The target is an OmpR/PhoB-type domain-containing protein from Massilia: MMGTMTRDERAGYTLSFADFDIEPRLRRLSRGGAVVRIGARAFDILWLLAEAPGQVLEHRYLLERAWAGRVVGEANLRVQIAALRRALDVEGVERYILNVPGRGYLLTAAVVRR

The starting design is a minibinder of 82 residues: SKEDKLRQKFIEKFEKFAGELDEDFIEMIQSMSVEELLDLFKYFVEDMEEAGFYDDEEGKKFLKELKETYEKLKEEVKEVLQ

Predicted starting complex, target first:
Amino acid sequence: MMGTMTRDERAGYTLSFADFDIEPRLRRLSRGGAVVRIGARAFDILWLLAEAPGQVLEHRYLLERAWAGRVVGEANLRVQIAALRRALDVEGVERYILNVPGRGYLLTAAVVRR
Amino acid sequence: SKEDKLRQKFIEKFEKFAGELDEDFIEMIQSMSVEELLDLFKYFVEDMEEAGFYDDEEGKKFLKELKETYEKLKEEVKEVLQ
């Protein structure tokens, strides 16, 4: 029933933490309304982390999901995490993405879905 | 160009320490300034430090070499931007 679709279903949703907004439908990251440029792999990783805030996402899981089943080495995850951290850096003290040695990464911030 | 040669060196150094990189990363590097690439390498060094795999002497040597490589790249970026 198209006339009864929720606003969220028609417009997509936003995942917000700190002053960042993630808009999956638009594949867009912004900070305080200004677009933040990141690559497609880094965006997919951030999206995965923001869907599961506070949860450690394992290296293998992130590789499988962000590379859509392509077989790539772990190094590709690490360089994309570096790109993501650079994009999220606020005055050189970004700490939103935590490395959990031997396991993977997590997003530390509280995330609001709207 | 000098800038293009330095971009290739960044790719070489990323691959030396991280292993073979895919085309998505290579494409990203081609769109970045050398200043942005130096920033990226700095964050890469920080992530490698946080990984915790470098507790033994071999790992500590690896991290030292990685940090020295960063300082060398920093000087090369300065030279290109003069």
């Amino acid at each position: 029933m198209m006339g009864t679709m929720t606003r969220d279903e028609r417009a997509g949703y936003t995942l917000s933490f700190a002053d960042f907004d993630i808009e999956p439908r638009l594949r867009r990251l912004s900070r305080g309304g200004a677009v933040v440029r990141i690559g497609a792999r880094a965006f997919d990783i951030l999206w995965l982390l923001a869907e599961a805030p506070g949860q450690v996402l394992e290296h293998r899981y992130l590789l499988e999901r962000a590379w859509a089943g392509r077989v790539v080495g772990e190094a590709n995850l690490r360089v994309q995490i570096a790109a993501l951290r650079r994009a999220l850096d606020v005055e050189g003290v970004e700490r939103y993405i935590l490395n959990v040695p031997g396991r993977g990464y997590l997003l530390t911030a509280a995330v609001v879905r709207r | 160009s000098k800038e293009d040669k330095l971009r290739q060196k960044f790719i070489e150094k990323f691959e030396k320490f991280a292993g073979e990189l895919d085309e998505d990363f290579i494409e990203m590097i081609q769109s970045m300034s050398v200043e942005e690439l130096l920033d990226l390498f700095k964050y890469f060094v920080e992530d490698m430090e946080e990984a915790g795999f470098y507790d033994d002497e071999e790992g500590k040597k690896f991290l030292k070499e990685l940090k020295e490589t960063y300082e060398k790249l920093k000087e090369e970026v300065k030279e290109v931007l003069q």

The site on the target is largely helical. Its small hydrophobic residues Ala75, Val79, Ala82 and Ala83 lie among arginines at 37, 41, 70, 78, 85 and 86, with Asp89 in a loop and Asn99 and Tyr105 on strands. The binder meets it with three helices and the loop after the first. All structures and outcomes here are computed rather than measured, so real binding may differ. Each round makes one change to the baseline, the best design so far.

What happens with Asp24→Gln in the binder's second helix, where the aspartate packs against the target's Arg41 and forms salt bridges with Arg41 and Arg70? Computed binding goes down, and the starting design remains the baseline. Glutamine only grazes the target's Ala40 and Arg41, and the binder's Met28 loses its packing on Ala83. A neutral amide cannot form salt bridges, which probably accounts for the loss.

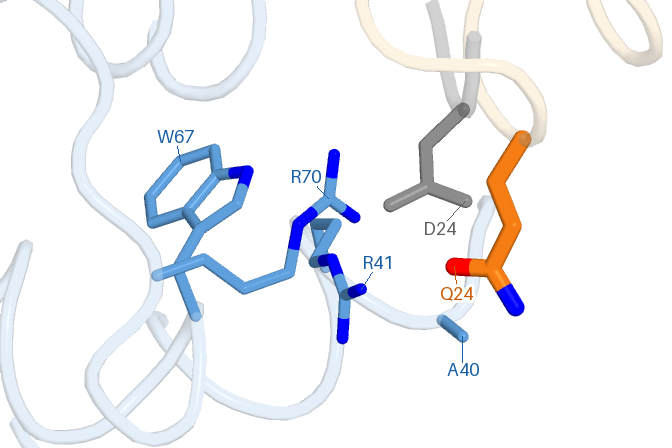
Asp24→Gln near the target's Ala40, Arg41, Trp67 and Arg70, with the old side chain gray, the new one orange and target residues blue. In every panel, a dashed line is a polar contact in that particular model; the description keeps to bonds found in a majority of the models.

How does Phe53→Leu fare, at a binder loop position that just brushes the target's Arg78? Predicted binding is about the same, so phenylalanine stays. Leucine makes the same faint contact, suggesting that the ring adds little to the interface.

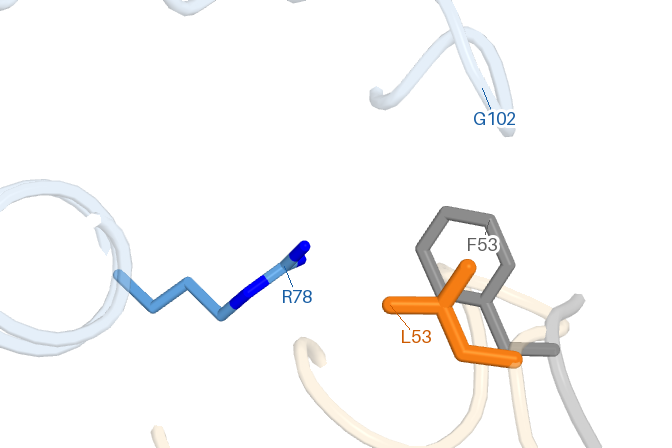
Phe53→Leu beside the target's Arg78 and Gly102.

In the binder's third helix, Asp39 packs on the target's Arg86 and forms a salt bridge with it. What does the charge reversal Asp39→Arg do? It is predicted to be advantageous and enters the baseline. The arginine finds a different partner, the target's Asp89. The binder's Tyr43 also gains packing on Glu94, and Phe44 on Arg78, although some contacts fade, including the salt bridge from the binder's Glu50 to Arg85. The long side chain probably helps by reaching an acidic spot on this mostly basic surface.

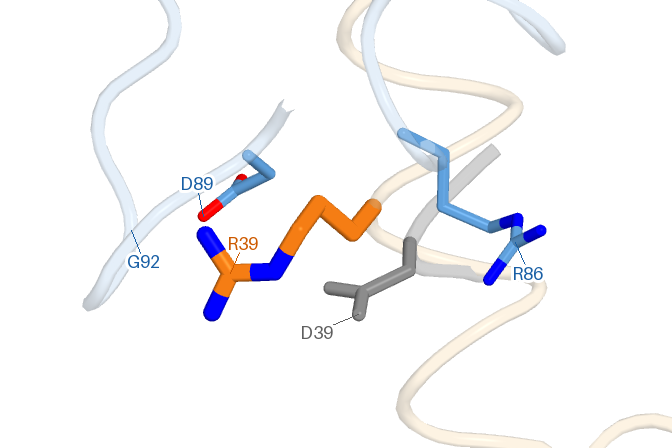
Asp39→Arg with the target's Arg86, Asp89 and Gly92.

Further along that helix, Phe44 rests against the target's Arg78 and Val79. What follows from Phe44→Pro? Predicted binding is far weaker, and the change is dropped. The binder can no longer be placed on the target with any confidence. Proline lacks the backbone NH that a helix needs for hydrogen bonding, so it likely distorts this helix as well as removing a large hydrophobic contact.

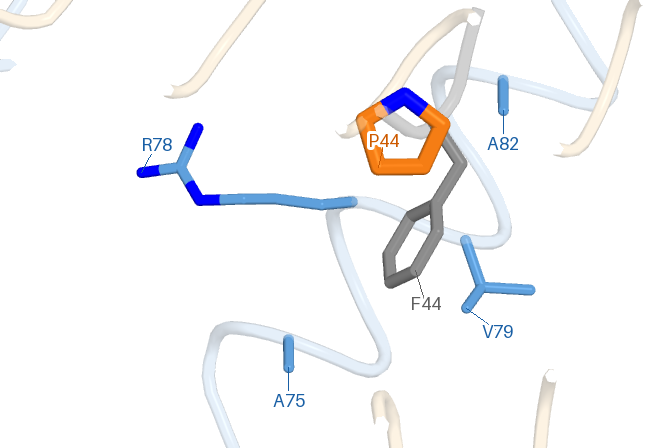
Phe44→Pro, overlaid on the baseline pose, with the target's Ala75, Arg78, Val79 and Ala82.

The binder's Glu36, also in the third helix, currently forms a salt bridge with the target's Arg37. Does shortening it through Glu36→Asp matter? Computed binding hardly moves, and glutamate is retained. Aspartate loses that bridge and only skims the target's Arg86, while the binder's Asp24 gains a hydrogen bond to the backbone of Arg41. The bridge to Arg37 appears dispensable.

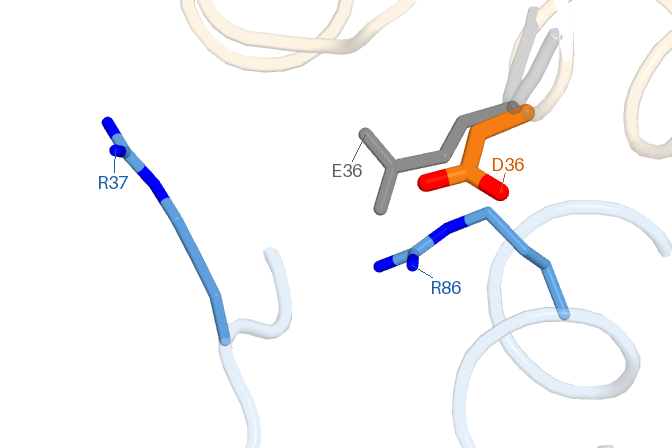
Glu36→Asp with the target's Arg37 and Arg86.

What about Met28→Leu in the binder's second helix, where methionine now makes only glancing contact with the target's Gly39 and Ala83? Computed binding goes up, and leucine is carried forward. Its own contacts, with the target's Arg37, Ala83 and Arg86, are just as light. However, the binder's Asp24 gains packing on Gly39 and Ala40 and a hydrogen bond to the backbone of Arg41. The benefit may be indirect, with the less flexible leucine helping this helix settle against the target.

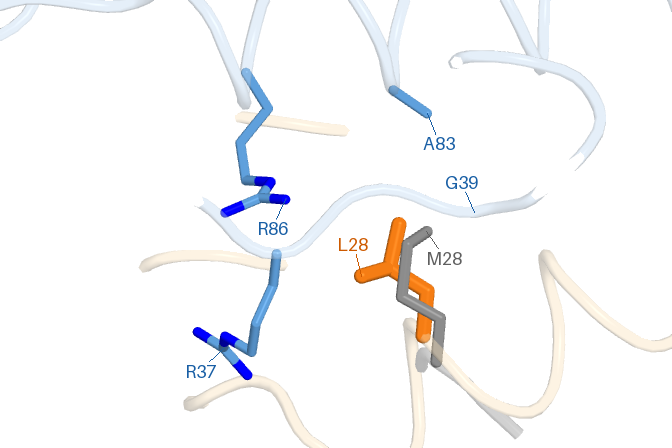
Met28→Leu among the target's Arg37, Gly39, Ala83 and Arg86.

With the binder's Glu36 still paired to the target's Arg37, how does Glu36→Arg turn out? This change is predicted to be damaging and is discarded. The new arginine packs on the target's Arg86, bringing like charges together, and the binder's Asp22 loses its hold on Trp67. Repulsion is the likely cause. Unlike position 39, this position finds no acidic partner for an arginine.

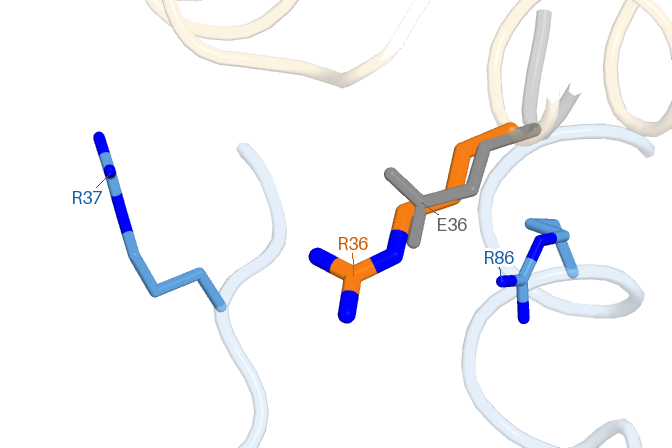
Glu36→Arg with the target's Arg37 and Arg86.

Leu40, in the binder's third helix, covers the target's Ala82 and Ala83. What comes of swapping it for its isomer, Leu40→Ile? Predicted binding is stronger, and the baseline takes on isoleucine. It keeps both alanine contacts and adds the target's Arg86. Elsewhere, the binder's Leu28 packs on Ile38, Glu36 packs on Arg86, and Asp22 trades Trp67 for a salt bridge with Arg41. Since size and hydrophobicity barely differ, branching closer to the backbone probably gives a better fit over this patch.

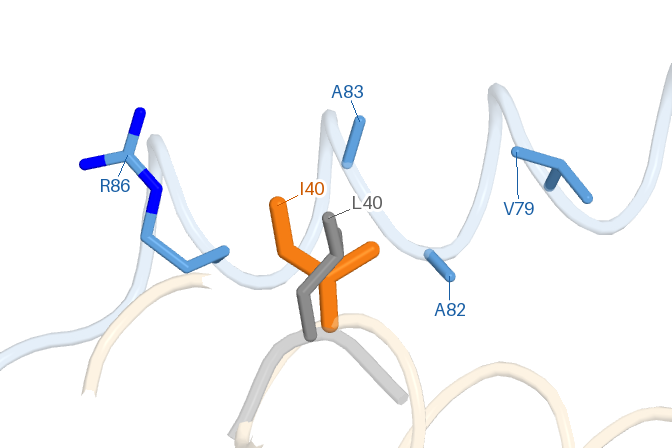
Leu40→Ile over the target's Val79, Ala82, Ala83 and Arg86.

Toward the end of the third helix, the binder's Glu50 hydrogen bonds to the target's Asn99. What is the effect of Glu50→Ile? It is predicted to be tolerated, with no clear gain, so the baseline stands. Isoleucine packs on the target's Asn99 and Pro101, while the binder's Asp47 gains a salt bridge with Arg85 and loses packing on Arg78. Nonpolar contact seems an even trade for the hydrogen bond.

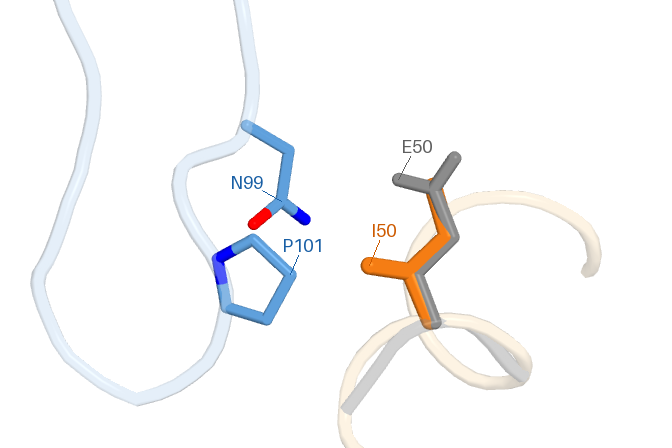
Glu50→Ile beside the target's Asn99 and Pro101.

By now the binder's Asp24 hydrogen bonds to the backbone of the target's Ala40. Does the extra length of Asp24→Glu make a difference? Computed binding stays about level, and aspartate remains. Glutamate makes the same hydrogen bond, though the binder's Leu28 slips off Ile38. Together with the glutamine result on an earlier baseline, this suggests that charge matters more here than length.

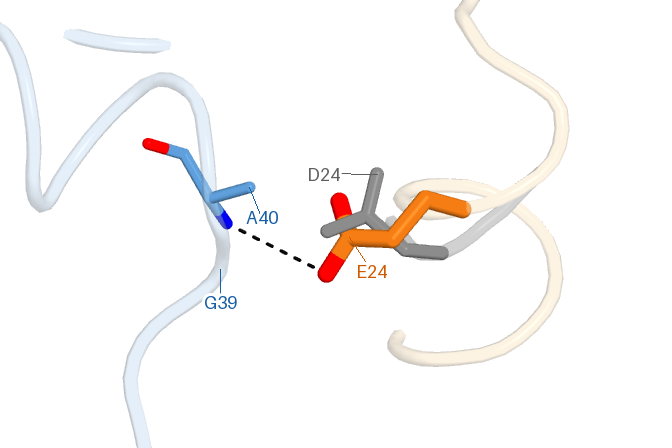
Asp24→Glu near the target's Gly39 and Ala40.

Asp47, in the binder's third helix, forms a salt bridge with the target's Arg78, hydrogen bonds to Asn99 and Tyr105, and packs on Arg78 and Tyr105. How does the design respond to Asp47→Tyr? Computed binding goes down sharply, and the change is rejected. The binder adopts a different pose, with tyrosine against the target's Arg41 and Trp67 and hydrogen bonded to the latter. A bulky neutral ring presumably cannot replace a small carboxylate in the original polar network.

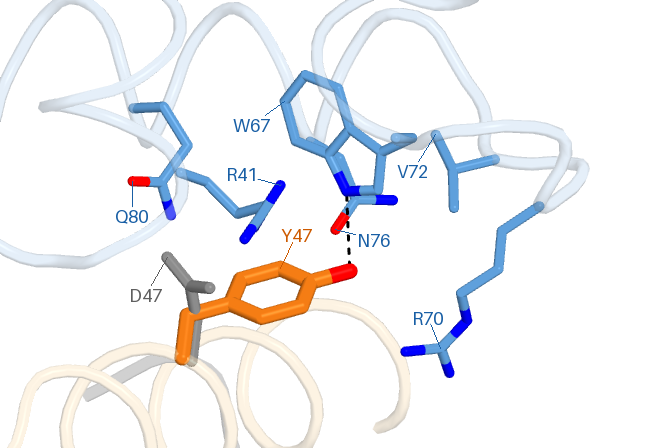
Asp47→Tyr, with the two binders overlaid, near the target's Arg41, Trp67, Arg70 and Asn76.

One helical turn earlier, the binder's Tyr43 lies against the target's Ala82, Arg85, Arg86 and Glu94 and hydrogen bonds to Asp89. Where does Tyr43→Glu lead? Predicted binding is weaker, so tyrosine stays. The binder docks differently, with glutamate hydrogen bonding to the target's Asn76. Nearby arginines might seem to invite an acid, but glutamate lacks the ring's broad packing surface and would probably be repelled by Asp89.

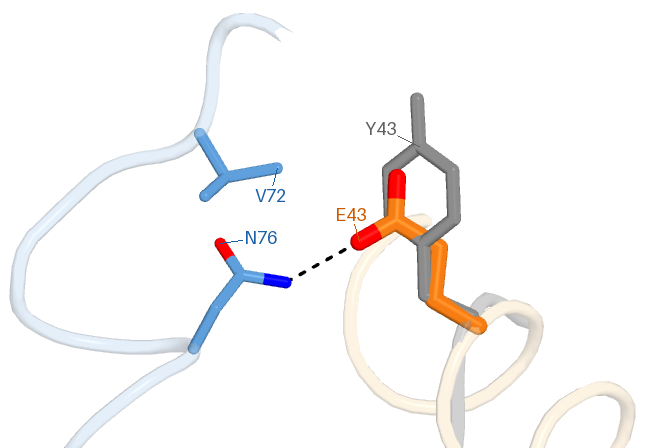
Tyr43→Glu, with the two binders overlaid, near the target's Val72 and Asn76.

The binder's Glu36 now packs on the target's Arg86 and forms a salt bridge with it. What does Glu36→Trp bring? Predicted binding is essentially unchanged, and tryptophan is not adopted. Its ring packs on Arg86, perhaps making up for the lost bridge. A negative charge thus seems optional here, and of the replacements tried only the positive one is penalized.

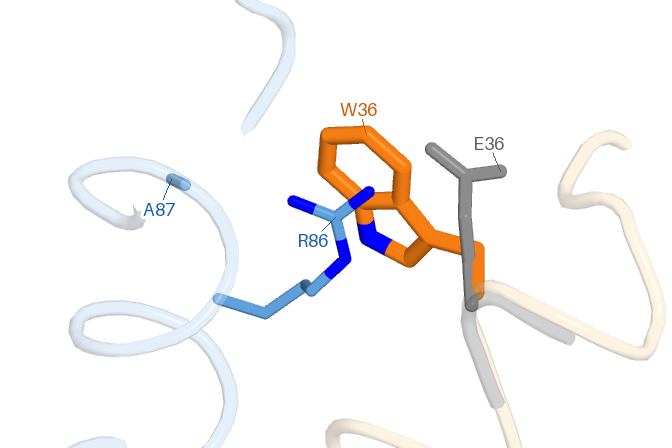
Glu36→Trp beside the target's Arg86 and Ala87.

How about Met48→Val in the binder's third helix, where methionine leans on the target's Arg78? The change is predicted to be neutral, leaving the baseline as it is. The shorter valine scarcely reaches Arg78. Meanwhile the binder's Ala18 gains packing on Val79, Asp47 adds a salt bridge with Arg85, and Glu50 loses its hydrogen bond to Asn99. These small adjustments may offset one another.

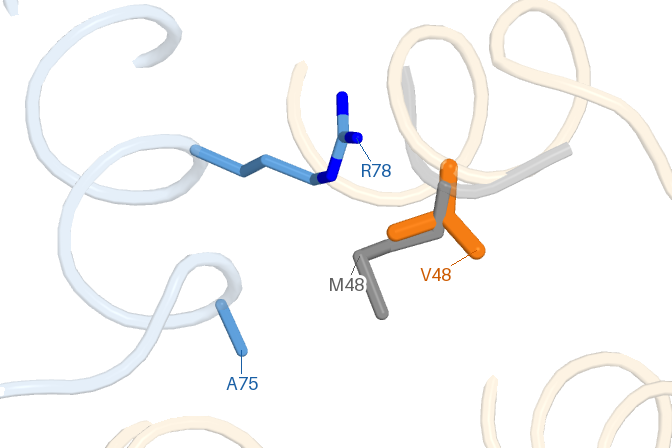
Met48→Val near the target's Ala75 and Arg78.

What happens with Tyr43→Arg, replacing the binder's ring that spans the target's Ala82, Arg85, Arg86 and Glu94 and bonds to Asp89? Computed binding goes down, and the baseline keeps its tyrosine. The pose shifts, leaving the new arginine near the like-charged Arg70 of the target and breaking the bridge from the binder's Arg39 to Asp89. With either charge faring worse, the ring and its hydroxyl are probably what suit this spot.

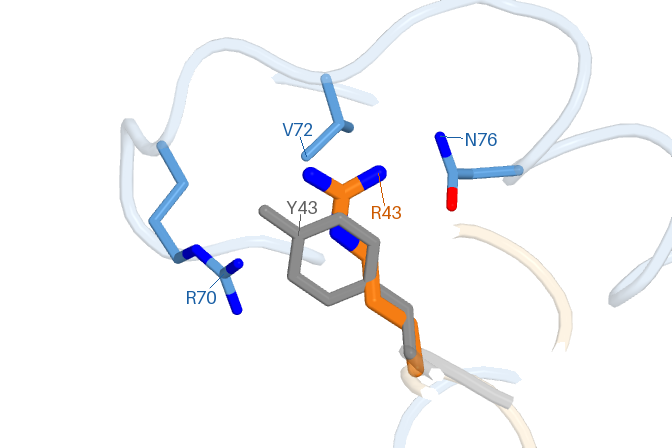
Tyr43→Arg, with the two binders overlaid, near the target's Arg70, Val72 and Asn76.

Phe25, in the binder's second helix, packs on the target's Val79 and Ala83. How does Phe25→Gln compare? It is predicted to be damaging and is set aside. Glutamine makes only faint contact with the target's Gln80 and Ala83. A smaller, polar side chain likely leaves the hydrophobic patch poorly covered.

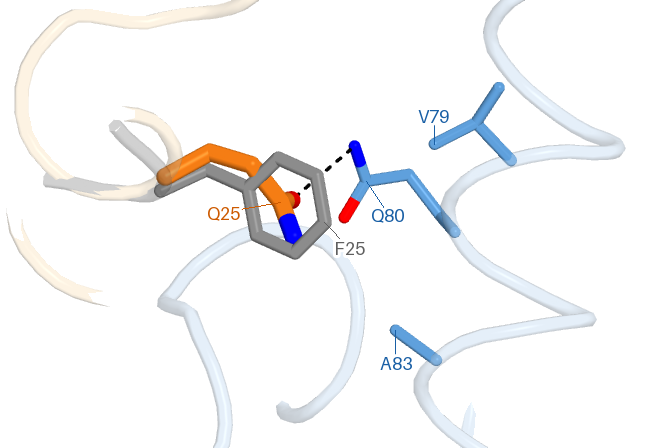
Phe25→Gln with the target's Val79, Gln80 and Ala83.

In the loop after the binder's first helix, Leu21 lightly touches the target's Asn76 and Val79. What results from Leu21→Asn? Predicted binding is weaker, and leucine is kept. Asparagine has no lasting contact with the target. Some contacts appear elsewhere, but the binder's Phe25 loses Ala83 and Asp22 loses its salt bridge with Arg41. Leucine may therefore help to position its neighbors, despite touching little itself.

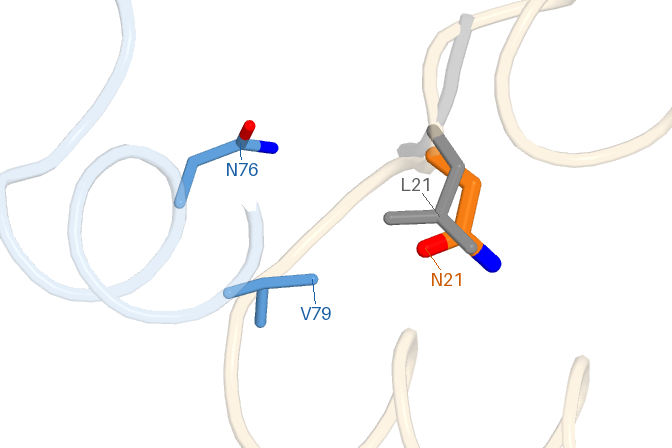
Leu21→Asn near the target's Asn76 and Val79.

And what of Phe44→Leu, where the binder's ring packs on the target's Arg78 and Val79? Computed binding holds roughly steady, so phenylalanine stays. Leucine preserves both contacts, and the binder's Ala18 gains packing on Val79. Set beside proline, this suggests that a hydrophobic residue suited to a helix is enough, whether aromatic or not.

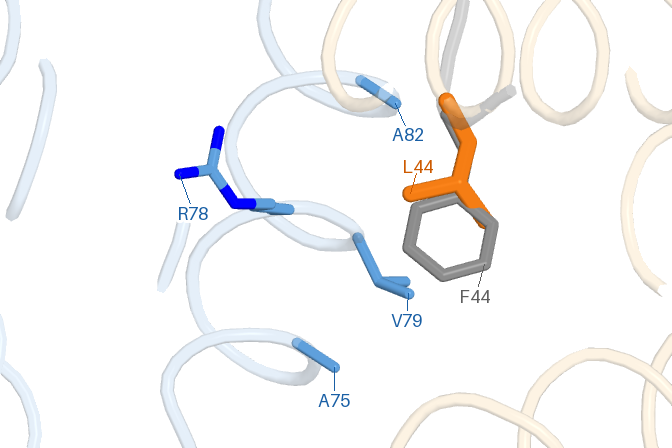
Phe44→Leu with the target's Ala75, Arg78, Val79 and Ala82.

The best design overall carries Met28→Leu + Asp39→Arg + Leu40→Ile. Its predicted binding is far stronger than that of the starting design, and its interface is modelled with confidence.

Its sequence is: SKEDKLRQKFIEKFEKFAGELDEDFIELIQSMSVEELLRIFKYFVEDMEEAGFYDDEEGKKFLKELKETYEKLKEEVKEVLQ

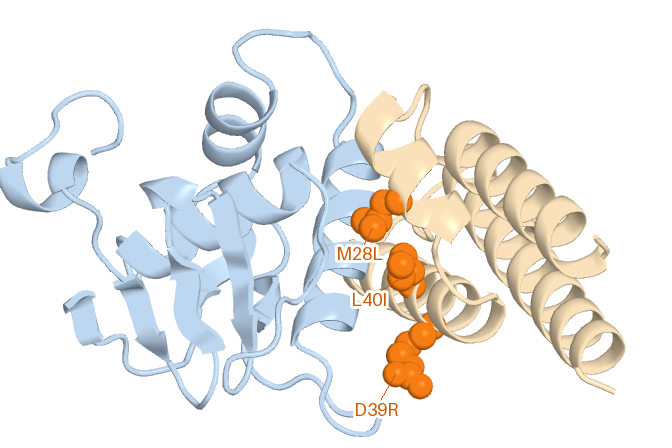
The final complex, with the target pale blue, the binder pale orange and the side chains that differ from the start shown as orange spheres.

For this target, the predictions favor hydrophobic cover over Val79, Ala82 and Ala83, supplied by the binder's Phe25, Ile40 and either phenylalanine or leucine at 44, with leucines at 21 and 28 in apparent support. Around that patch they favor specific polar partners on the binder: Asp47 for the target's Arg78, Asn99 and Tyr105, Tyr43 lying along Arg85 and Arg86 and bonding to Asp89, Arg39 also reaching Asp89, and an acid at 24 near Ala40 and Arg41. Binder positions 36, 48, 50 and 53 look more forgiving. The predictions disfavor proline at 44, a bulky ring at 47, either charge at 43, polar amides at 21, 24 or 25, and a positive charge at 36, beside the target's Arg86.